Substitutions in a minibinder against thiol reductase thioredoxin

The target was thiol reductase thioredoxin, with the sequence: MRRVTIKNFWSYDSDECNIQIPIIKDLEEIFKGRVVFENINAEENKEEVERYGIKEFPTIIVECNGREKERFIGLTQELFLKKAIERALSECQ

The starting binder was: QNLREGSLSPNDQKVIRRLKKAHQGKMSDKLARSFVNNAKLAKRFGVSVDEAYEVLSKEPELQPVFKALGEKGFRKLIEELIQ

A model of the two together, with the target as the first chain:
Amino acid sequence: MRRVTIKNFWSYDSDECNIQIPIIKDLEEIFKGRVVFENINAEENKEEVERYGIKEFPTIIVECNGREKERFIGLTQELFLKKAIERALSECQ
Amino acid sequence: QNLREGSLSPNDQKVIRRLKKAHQGKMSDKLARSFVNNAKLAKRFGVSVDEAYEVLSKEPELQPVFKALGEKGFRKLIEELIQ
């Protein structure tokens, strides 16, 4: 099974995350049923943050079958994430 | 790609200085780099200046910049990063 996953690593200490989370929610609706979205709180998931080497928040990782395809550091606007997801869907075999 | 952390060209630095001046020095480096990175994503994905402007000019944290520069000035910053 081919699965595209979007992981939004966020922190209470980052004001930009307050802007990024609604963007992720909009994308969840657009891609409902085709893409898995995970909002990962850094304070509650320190092991995963360390495993992915996340150093800034927000950081958004696009995965295909569990393997990282792209990484976006800092606030990333909906239009560009939408295009990145569309590319991942077309390329993930 | 993991190569997206944003190395700053001289042109990027010029735009960041103008952003900070328009925001009267209260803009964080993180917000300024975010603007630059998103405009460069527009170039990468073939997004027009018009589309990039519509997205970036509505960003709440950038409203002080938009109010200081107006549509023309704000659009010009994007043009310099995309072209």
């Amino acid at each position: 099974m081919r699965r595209v996953t979007i992981k939004n690593f966020w922190s209470y200490d980052s004001d930009e995350c307050n802007i990024q989370i609604p963007i992720i929610k909009d994308l969840e609706e657009i891609f409902k049923g085709r893409v898995v979205f995970e909002n990962i709180n850094a304070e509650e998931n320190k092991e995963e943050v360390e495993r992915y080497g996340i150093k800034e928040f927000p950081t958004i990782i696009v995965e295909c079958n569990g393997r990282e395809k792209e990484r976006f550091i800092g606030l990333t606007q909906e239009l560009f994430l939408k295009k990145a997801i569309e590319r991942a869907l077309s390329e993930c075999q | 790609q993991n190569l997206r952390e944003g190395s700053l060209s001289p042109n990027d630095q010029k735009v960041i200085r103008r952003l900070k001046k328009a925001h009267q020095g209260k803009m964080s480096d993180k917000l300024a780099r975010s603007f630059v990175n998103n405009a460069k994503l527009a170039k990468r994905f073939g997004v027009s200046v018009d589309e990039a402007y519509e997205v970036l000019s509505k960003e709440p944290e950038l409203q002080p910049v938009f109010k200081a520069l107006g549509e023309k000035g704000f659009r010009k910053l994007i043009e310099e990063l995309i072209q």

All structures and binding outcomes here were predicted by a model, and none was measured experimentally.

The first mutant, with serine in place of the binder's Asn2, aspartate in place of Glu59 and arginine in place of Glu61, ranked better than the starting design. In helix 4, Glu61 had only grazed the target's Ile19, whereas arginine packed against it and formed a salt bridge with the target's Glu16. Loop residues 2 and 59 lost contact, including a hydrogen bond from 59 to the target's Gln77. The new charge pair was the likeliest benefit, though it was not isolated. All three substitutions were carried forward.

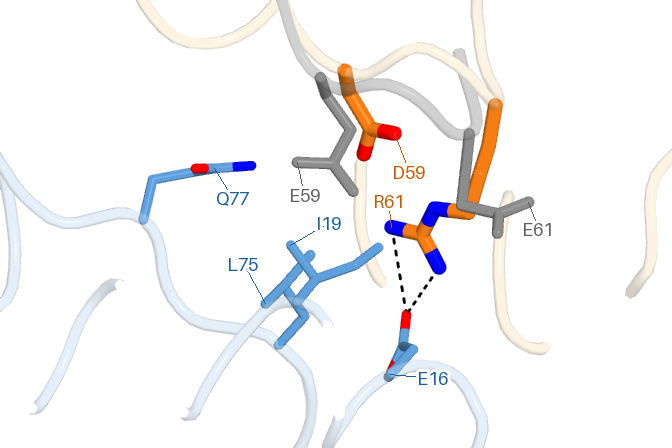
Arginine at 61 and aspartate at 59 with target Glu16, Ile19, Leu75 and Gln77; old side chains are gray, new ones orange and target residues blue. Throughout, dashed lines are the polar contacts of just the one model drawn; the text follows the consensus of the predictions, so the two can differ.

Glutamine in place of Arg44, in helix 2, left predicted affinity about the same and was not kept. Arginine had made a salt bridge with the target's Glu70 but also lay near the target's positive Arg87. Glutamine hardly reached either, so lost attraction and relieved repulsion may have cancelled.

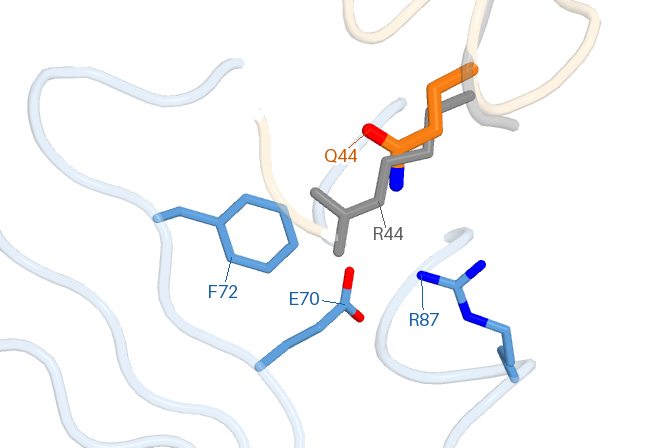
Glutamine at 44 with target Glu70, Phe72 and Arg87.

Leucine in place of Glu5, glutamate in place of Phe45 and glycine in place of Val47 together ranked far worse than the best design so far. The model could not place this mutant reliably. Phe45, in helix 2, had lain against the target's Phe72, Lys83, Ala84 and Arg87, and Val47, in the following loop, against Leu79, Phe80 and Lys83. Stripping away this hydrophobic cover probably mattered more than changing loop residue 5.

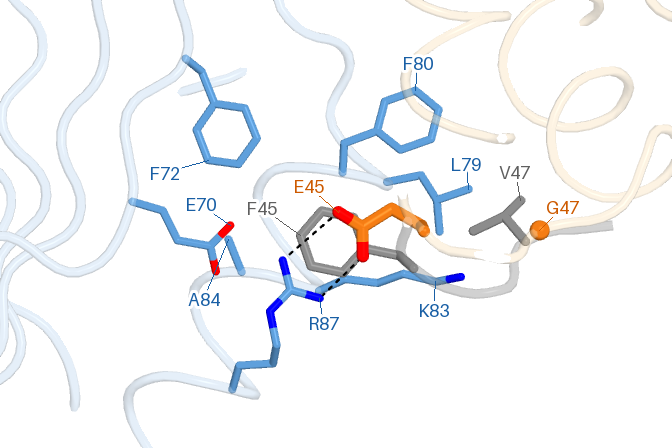
Glutamate at 45 and glycine at 47 with target Phe72, Leu79, Phe80, Lys83, Ala84 and Arg87.

Glutamine in place of Ala42 was predicted to diminish binding sharply, leaving no dependable complex. The alanine methyl, on helix 2, had rested against the target's Phe80, where there was presumably little room for a longer side chain.

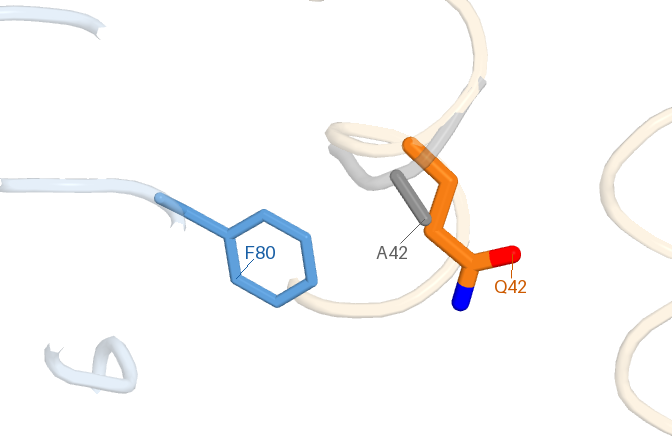
Glutamine at 42 with target Phe80.

A mutant with proline in place of Glu5, aspartate in place of Asn38 and leucine in place of Ala42 ranked far worse, with its binding mode unresolved. Asn38, in helix 2, had hydrogen bonded to the target backbone at Leu75 and Gln77. Aspartate lacks asparagine's donor group, and leucine may have crowded the target's Phe80, but their effects could not be separated.

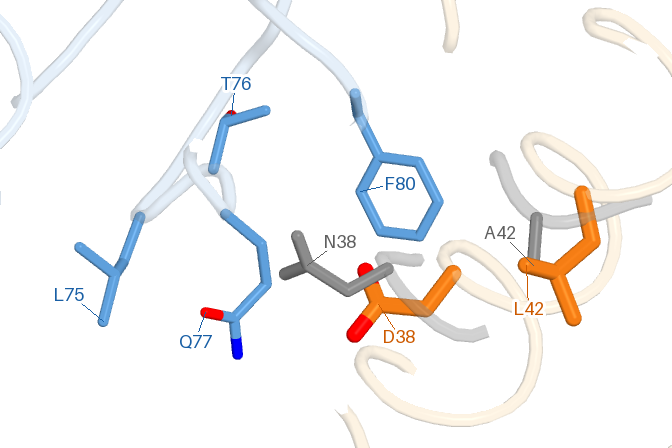
Aspartate at 38 and leucine at 42 with target Leu75, Gln77 and Phe80.

With lysine in place of Glu5, tyrosine in place of Arg44 and glutamate in place of Arg61, predicted affinity was lower. Tyrosine hydrogen bonded to the target's Glu70 and Arg87, and Lys5 made no consistent contact. The salt bridges from 44 to Glu70 and from 61 to the target's Glu16 both disappeared. Since glutamine at 44 had been tolerated, the charge reversal at 61 was the stronger suspect.

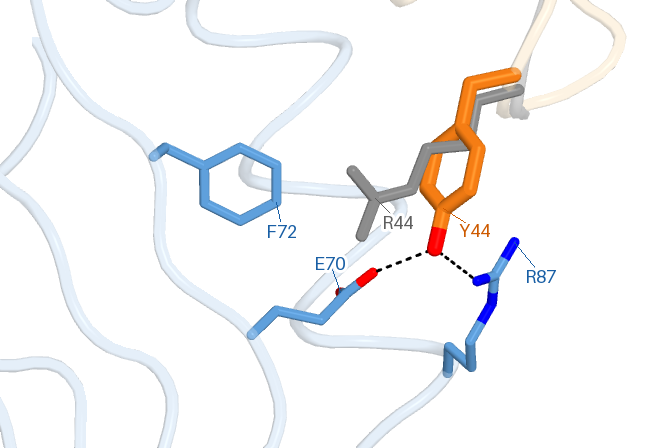
Tyrosine at 44 with target Glu70, Phe72 and Arg87.

Glutamine in place of Leu41 and histidine in place of Phe45 gave a much lower predicted affinity. Leu41, in helix 2, had touched the target's Phe72 and Phe80, but glutamine kept only Phe72. Histidine gained a hydrogen bond to the target's Glu70 while losing Phe72 and Arg87. Polar groups apparently made poor replacements over this aromatic surface.

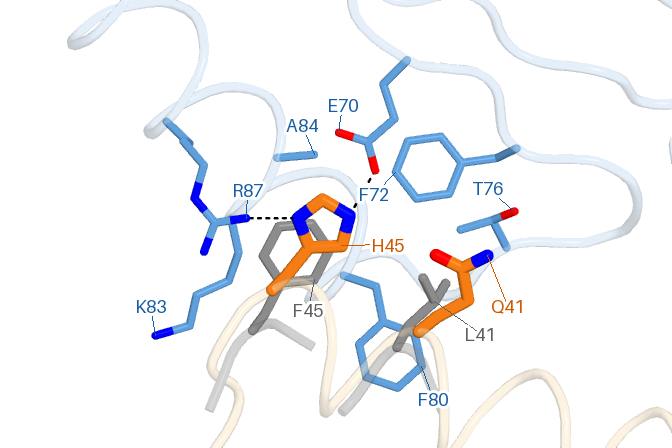
Glutamine at 41 and histidine at 45 with target Glu70, Phe72, Phe80 and Arg87.

Lysine in place of Phe45, combined with leucine in place of Arg61, ranked far worse and yielded no trustworthy pose. Lysine would bring positive charge toward the target's Lys83 and Arg87, where the ring had packed, and leucine could not pair with the target's Glu16. Either could have contributed.

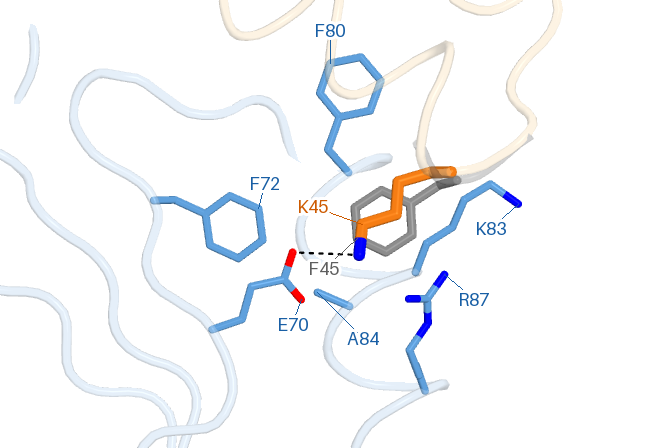
Lysine at 45 with target Phe72, Lys83, Ala84 and Arg87.

Alanine in place of Leu41, methionine in place of Glu51 and serine in place of Asp59 were jointly predicted to diminish binding. Alanine still touched the target's Phe72 and Phe80, methionine in helix 3 packed on the target's Leu79, and serine only brushed Gln77. New salt bridges even appeared elsewhere. The contacts gave no clear cause, although alanine would bury less of the two rings than leucine.

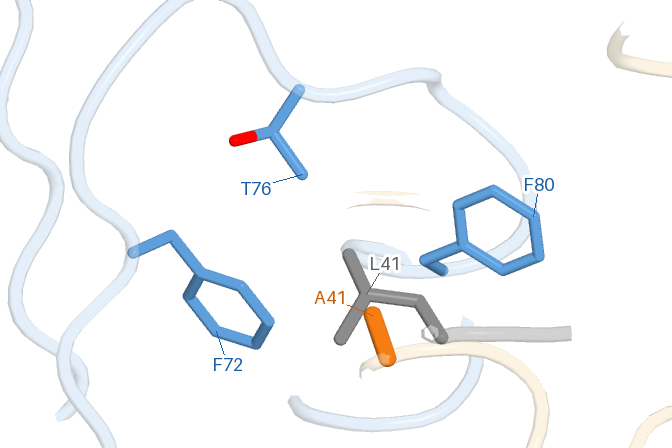
Alanine at 41 with target Phe72, Thr76 and Phe80.

Alanine in place of Leu56 ranked far worse. This helix 3 leucine had scarcely reached the target's Gln77, so losing that contact could hardly explain so large a drop. It may instead have supported the binder's own fold.

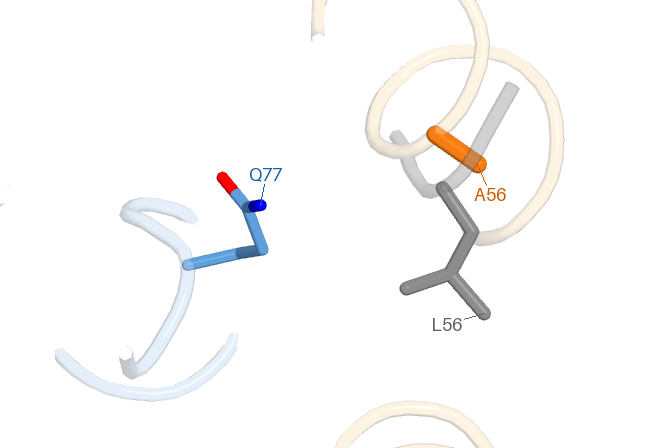
Alanine at 56 with target Gln77.

Predicted affinity was far lower with methionine in place of Ala42. Methionine still packed on the target's Phe80, and the binder gained hydrogen bonds elsewhere, so the contacts did not account for the result. Taken with the glutamine mutant, it suggested that size mattered here more than polarity.

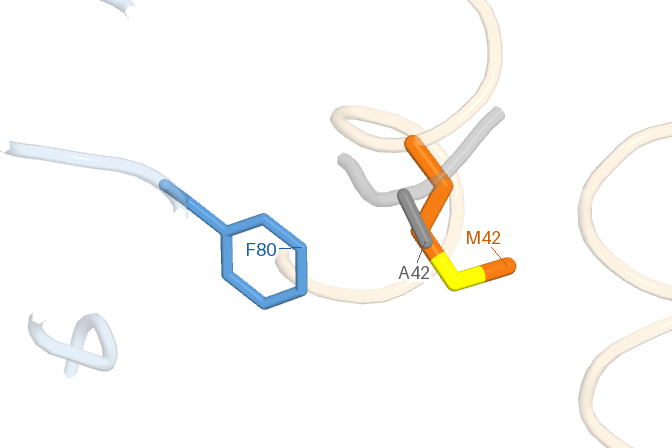
Methionine at 42 with target Phe80.

Isoleucine in place of Asn38 was predicted to diminish binding greatly. It stayed against the target's Phe80 but could not hydrogen bond to the backbone of Leu75 and Gln77, and the binder's Lys30, Leu41 and Arg61 also lost packing. That exposed target backbone seemed to need a polar partner.

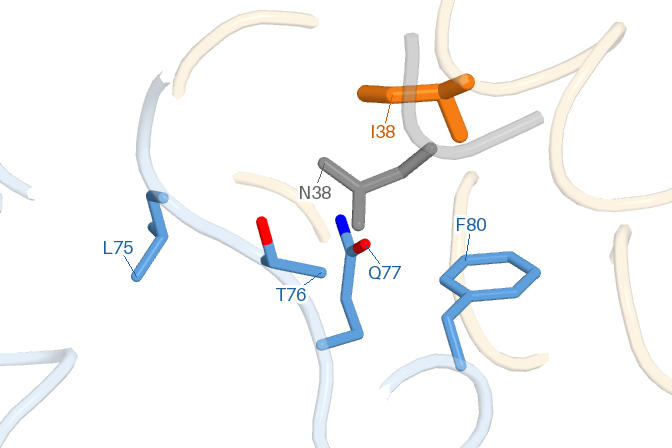
Isoleucine at 38 with target Leu75, Gln77 and Phe80.

Lysine in place of Arg44 and valine in place of Pro60 were together predicted to boost binding. Lysine kept the salt bridge to the target's Glu70 and remained near Arg87, though without the backbone hydrogen bond to it. Neither residue at 60, in helix 4, made lasting contact with the target. The contacts left the gain unexplained, and both substitutions went into the best design so far.

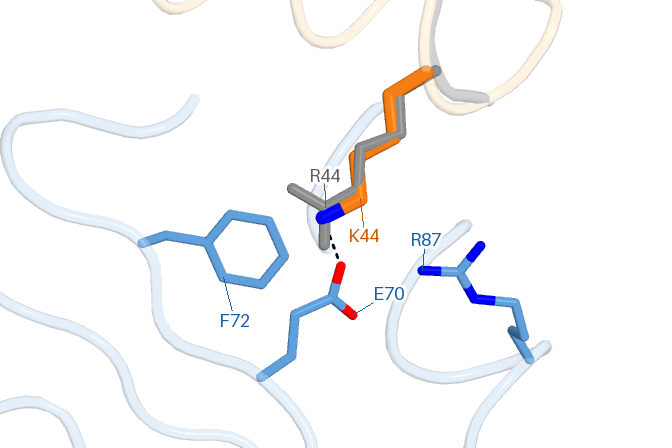
Lysine at 44 with target Glu70, Phe72 and Arg87.

Valine in place of Lys30 and tryptophan in place of Ala42 ranked far worse. Lys30, in helix 2, had hydrogen bonded to the target's Ser14 and the backbone of Phe57 and packed on Glu16, whereas valine met only Glu56. Tryptophan touched the target's Phe80, but the binder shifted, and its Asn38 left the target's Leu75 and Gln77 for Ile73. Both the lost polar reach and the added bulk were plausible causes.

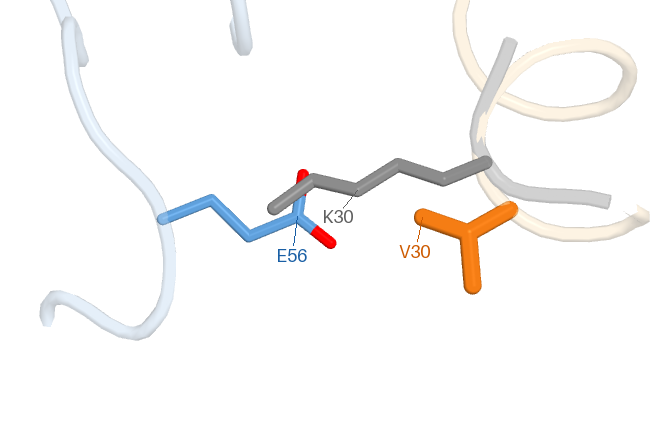
Valine at 30 with target Glu56, the old binder superimposed on the new pose.

Tryptophan in place of Glu51 lowered predicted affinity. Like glutamate, it only skimmed the target's Leu79, so the large ring bought no extra packing, and the contacts offered no reason for the decline.

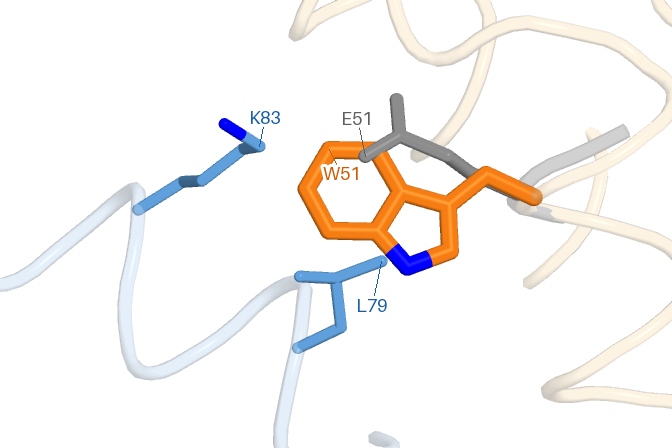
Tryptophan at 51 with target Leu79 and Lys83.

A mutant with asparagine in place of both Glu5 and Leu41, and phenylalanine in place of Ala42, ranked far worse. No reliable arrangement emerged. A polar group facing the target's Phe72 and Phe80, and a bulky one at 42, both echoed earlier losses.

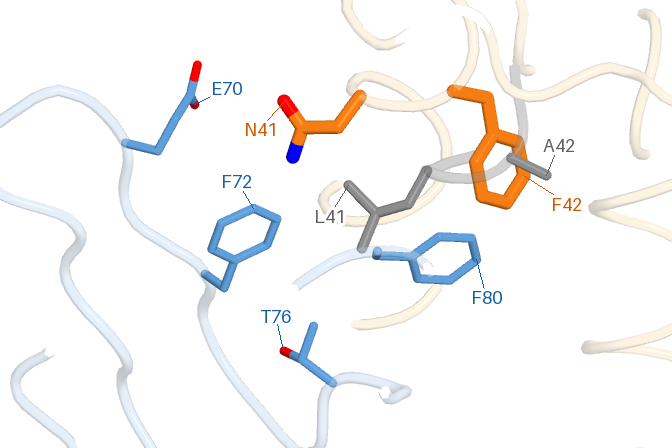
Asparagine at 41 and phenylalanine at 42 with target Phe72 and Phe80.

Lysine in place of Leu41, on its own, gave a far lower predicted affinity. It still lay against the target's Phe72 and Phe80, but the binder moved, and its Lys30 lost the target's Ser14, Glu16 and Phe57. The cost of burying a charge probably drove the rearrangement.

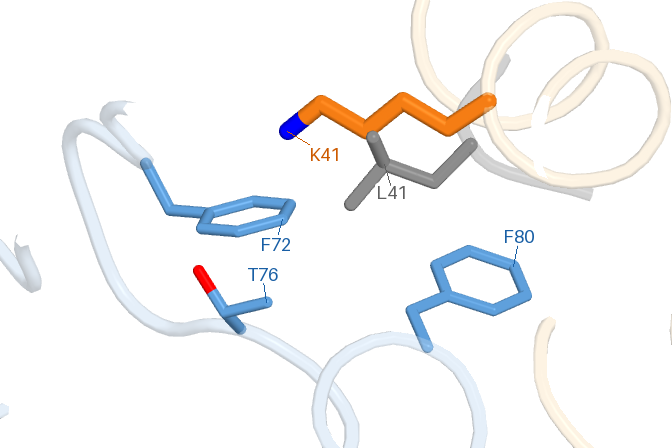
Lysine at 41 with target Phe72, Thr76 and Phe80.

Histidine in place of Asn38 was predicted to boost binding and was kept. It gave up the hydrogen bond to the target's Leu75 backbone but retained the one to Gln77, and packed on Gln77 as well as Phe80. The binder's Lys30 traded its bond to the target's Ser14 for a salt bridge with Glu16, while Ala42 and Phe45 eased off Phe80. Histidine seemed to suit this spot by offering a flat ring along with the hydrogen bond donor that aspartate and isoleucine lacked.

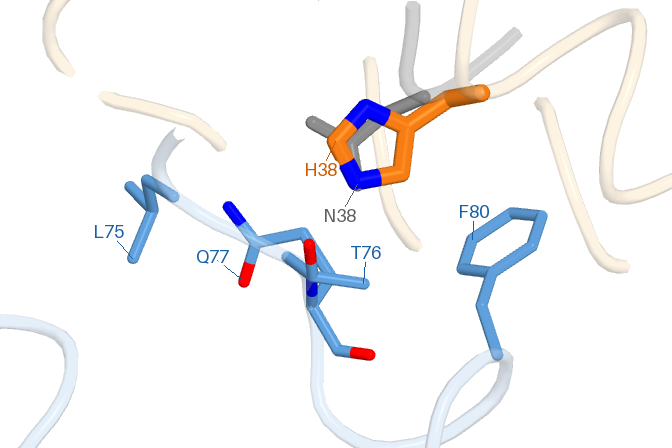
Histidine at 38 with target Leu75, Gln77 and Phe80.

That mutant was the best overall, ranking far better than the start, with a confidently modelled interface. It carried Ser2, His38, Lys44, Asp59, Val60 and Arg61, and its sequence was: QSLREGSLSPNDQKVIRRLKKAHQGKMSDKLARSFVNHAKLAKKFGVSVDEAYEVLSKDVRLQPVFKALGEKGFRKLIEELIQ

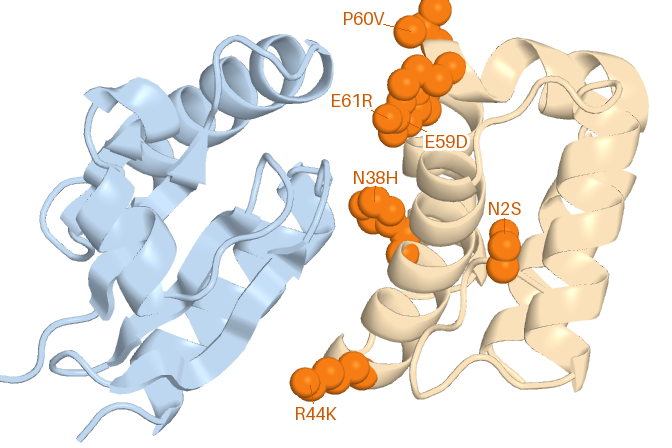
The final complex, with the target pale blue, the binder pale orange and side chains that differ from the start as orange spheres.

For this target, the predictions favored a hydrophobic center, with the binder's Leu41, Phe45, Val47 and Val55 covering the target's Phe72, Leu79, Phe80 and the neighboring helix face. Beside it, binder position 38 was best served by a side chain able to both pack and hydrogen bond to the target's Gln77 backbone. At the rim, the favored design paired its Lys30 and Arg61 with the target's Glu16, and its Lys44 with Glu70, although position 44 also tolerated neutral glutamine.

The predictions argued against anything larger than alanine at binder position 42, charge at 41, a purely hydrophobic residue at 38, trimming Leu56 and tryptophan at 51. Polar or charged residues at 45 and loss of the positive charge at 30 or 61 also looked unfavorable, but these were seen only alongside other substitutions.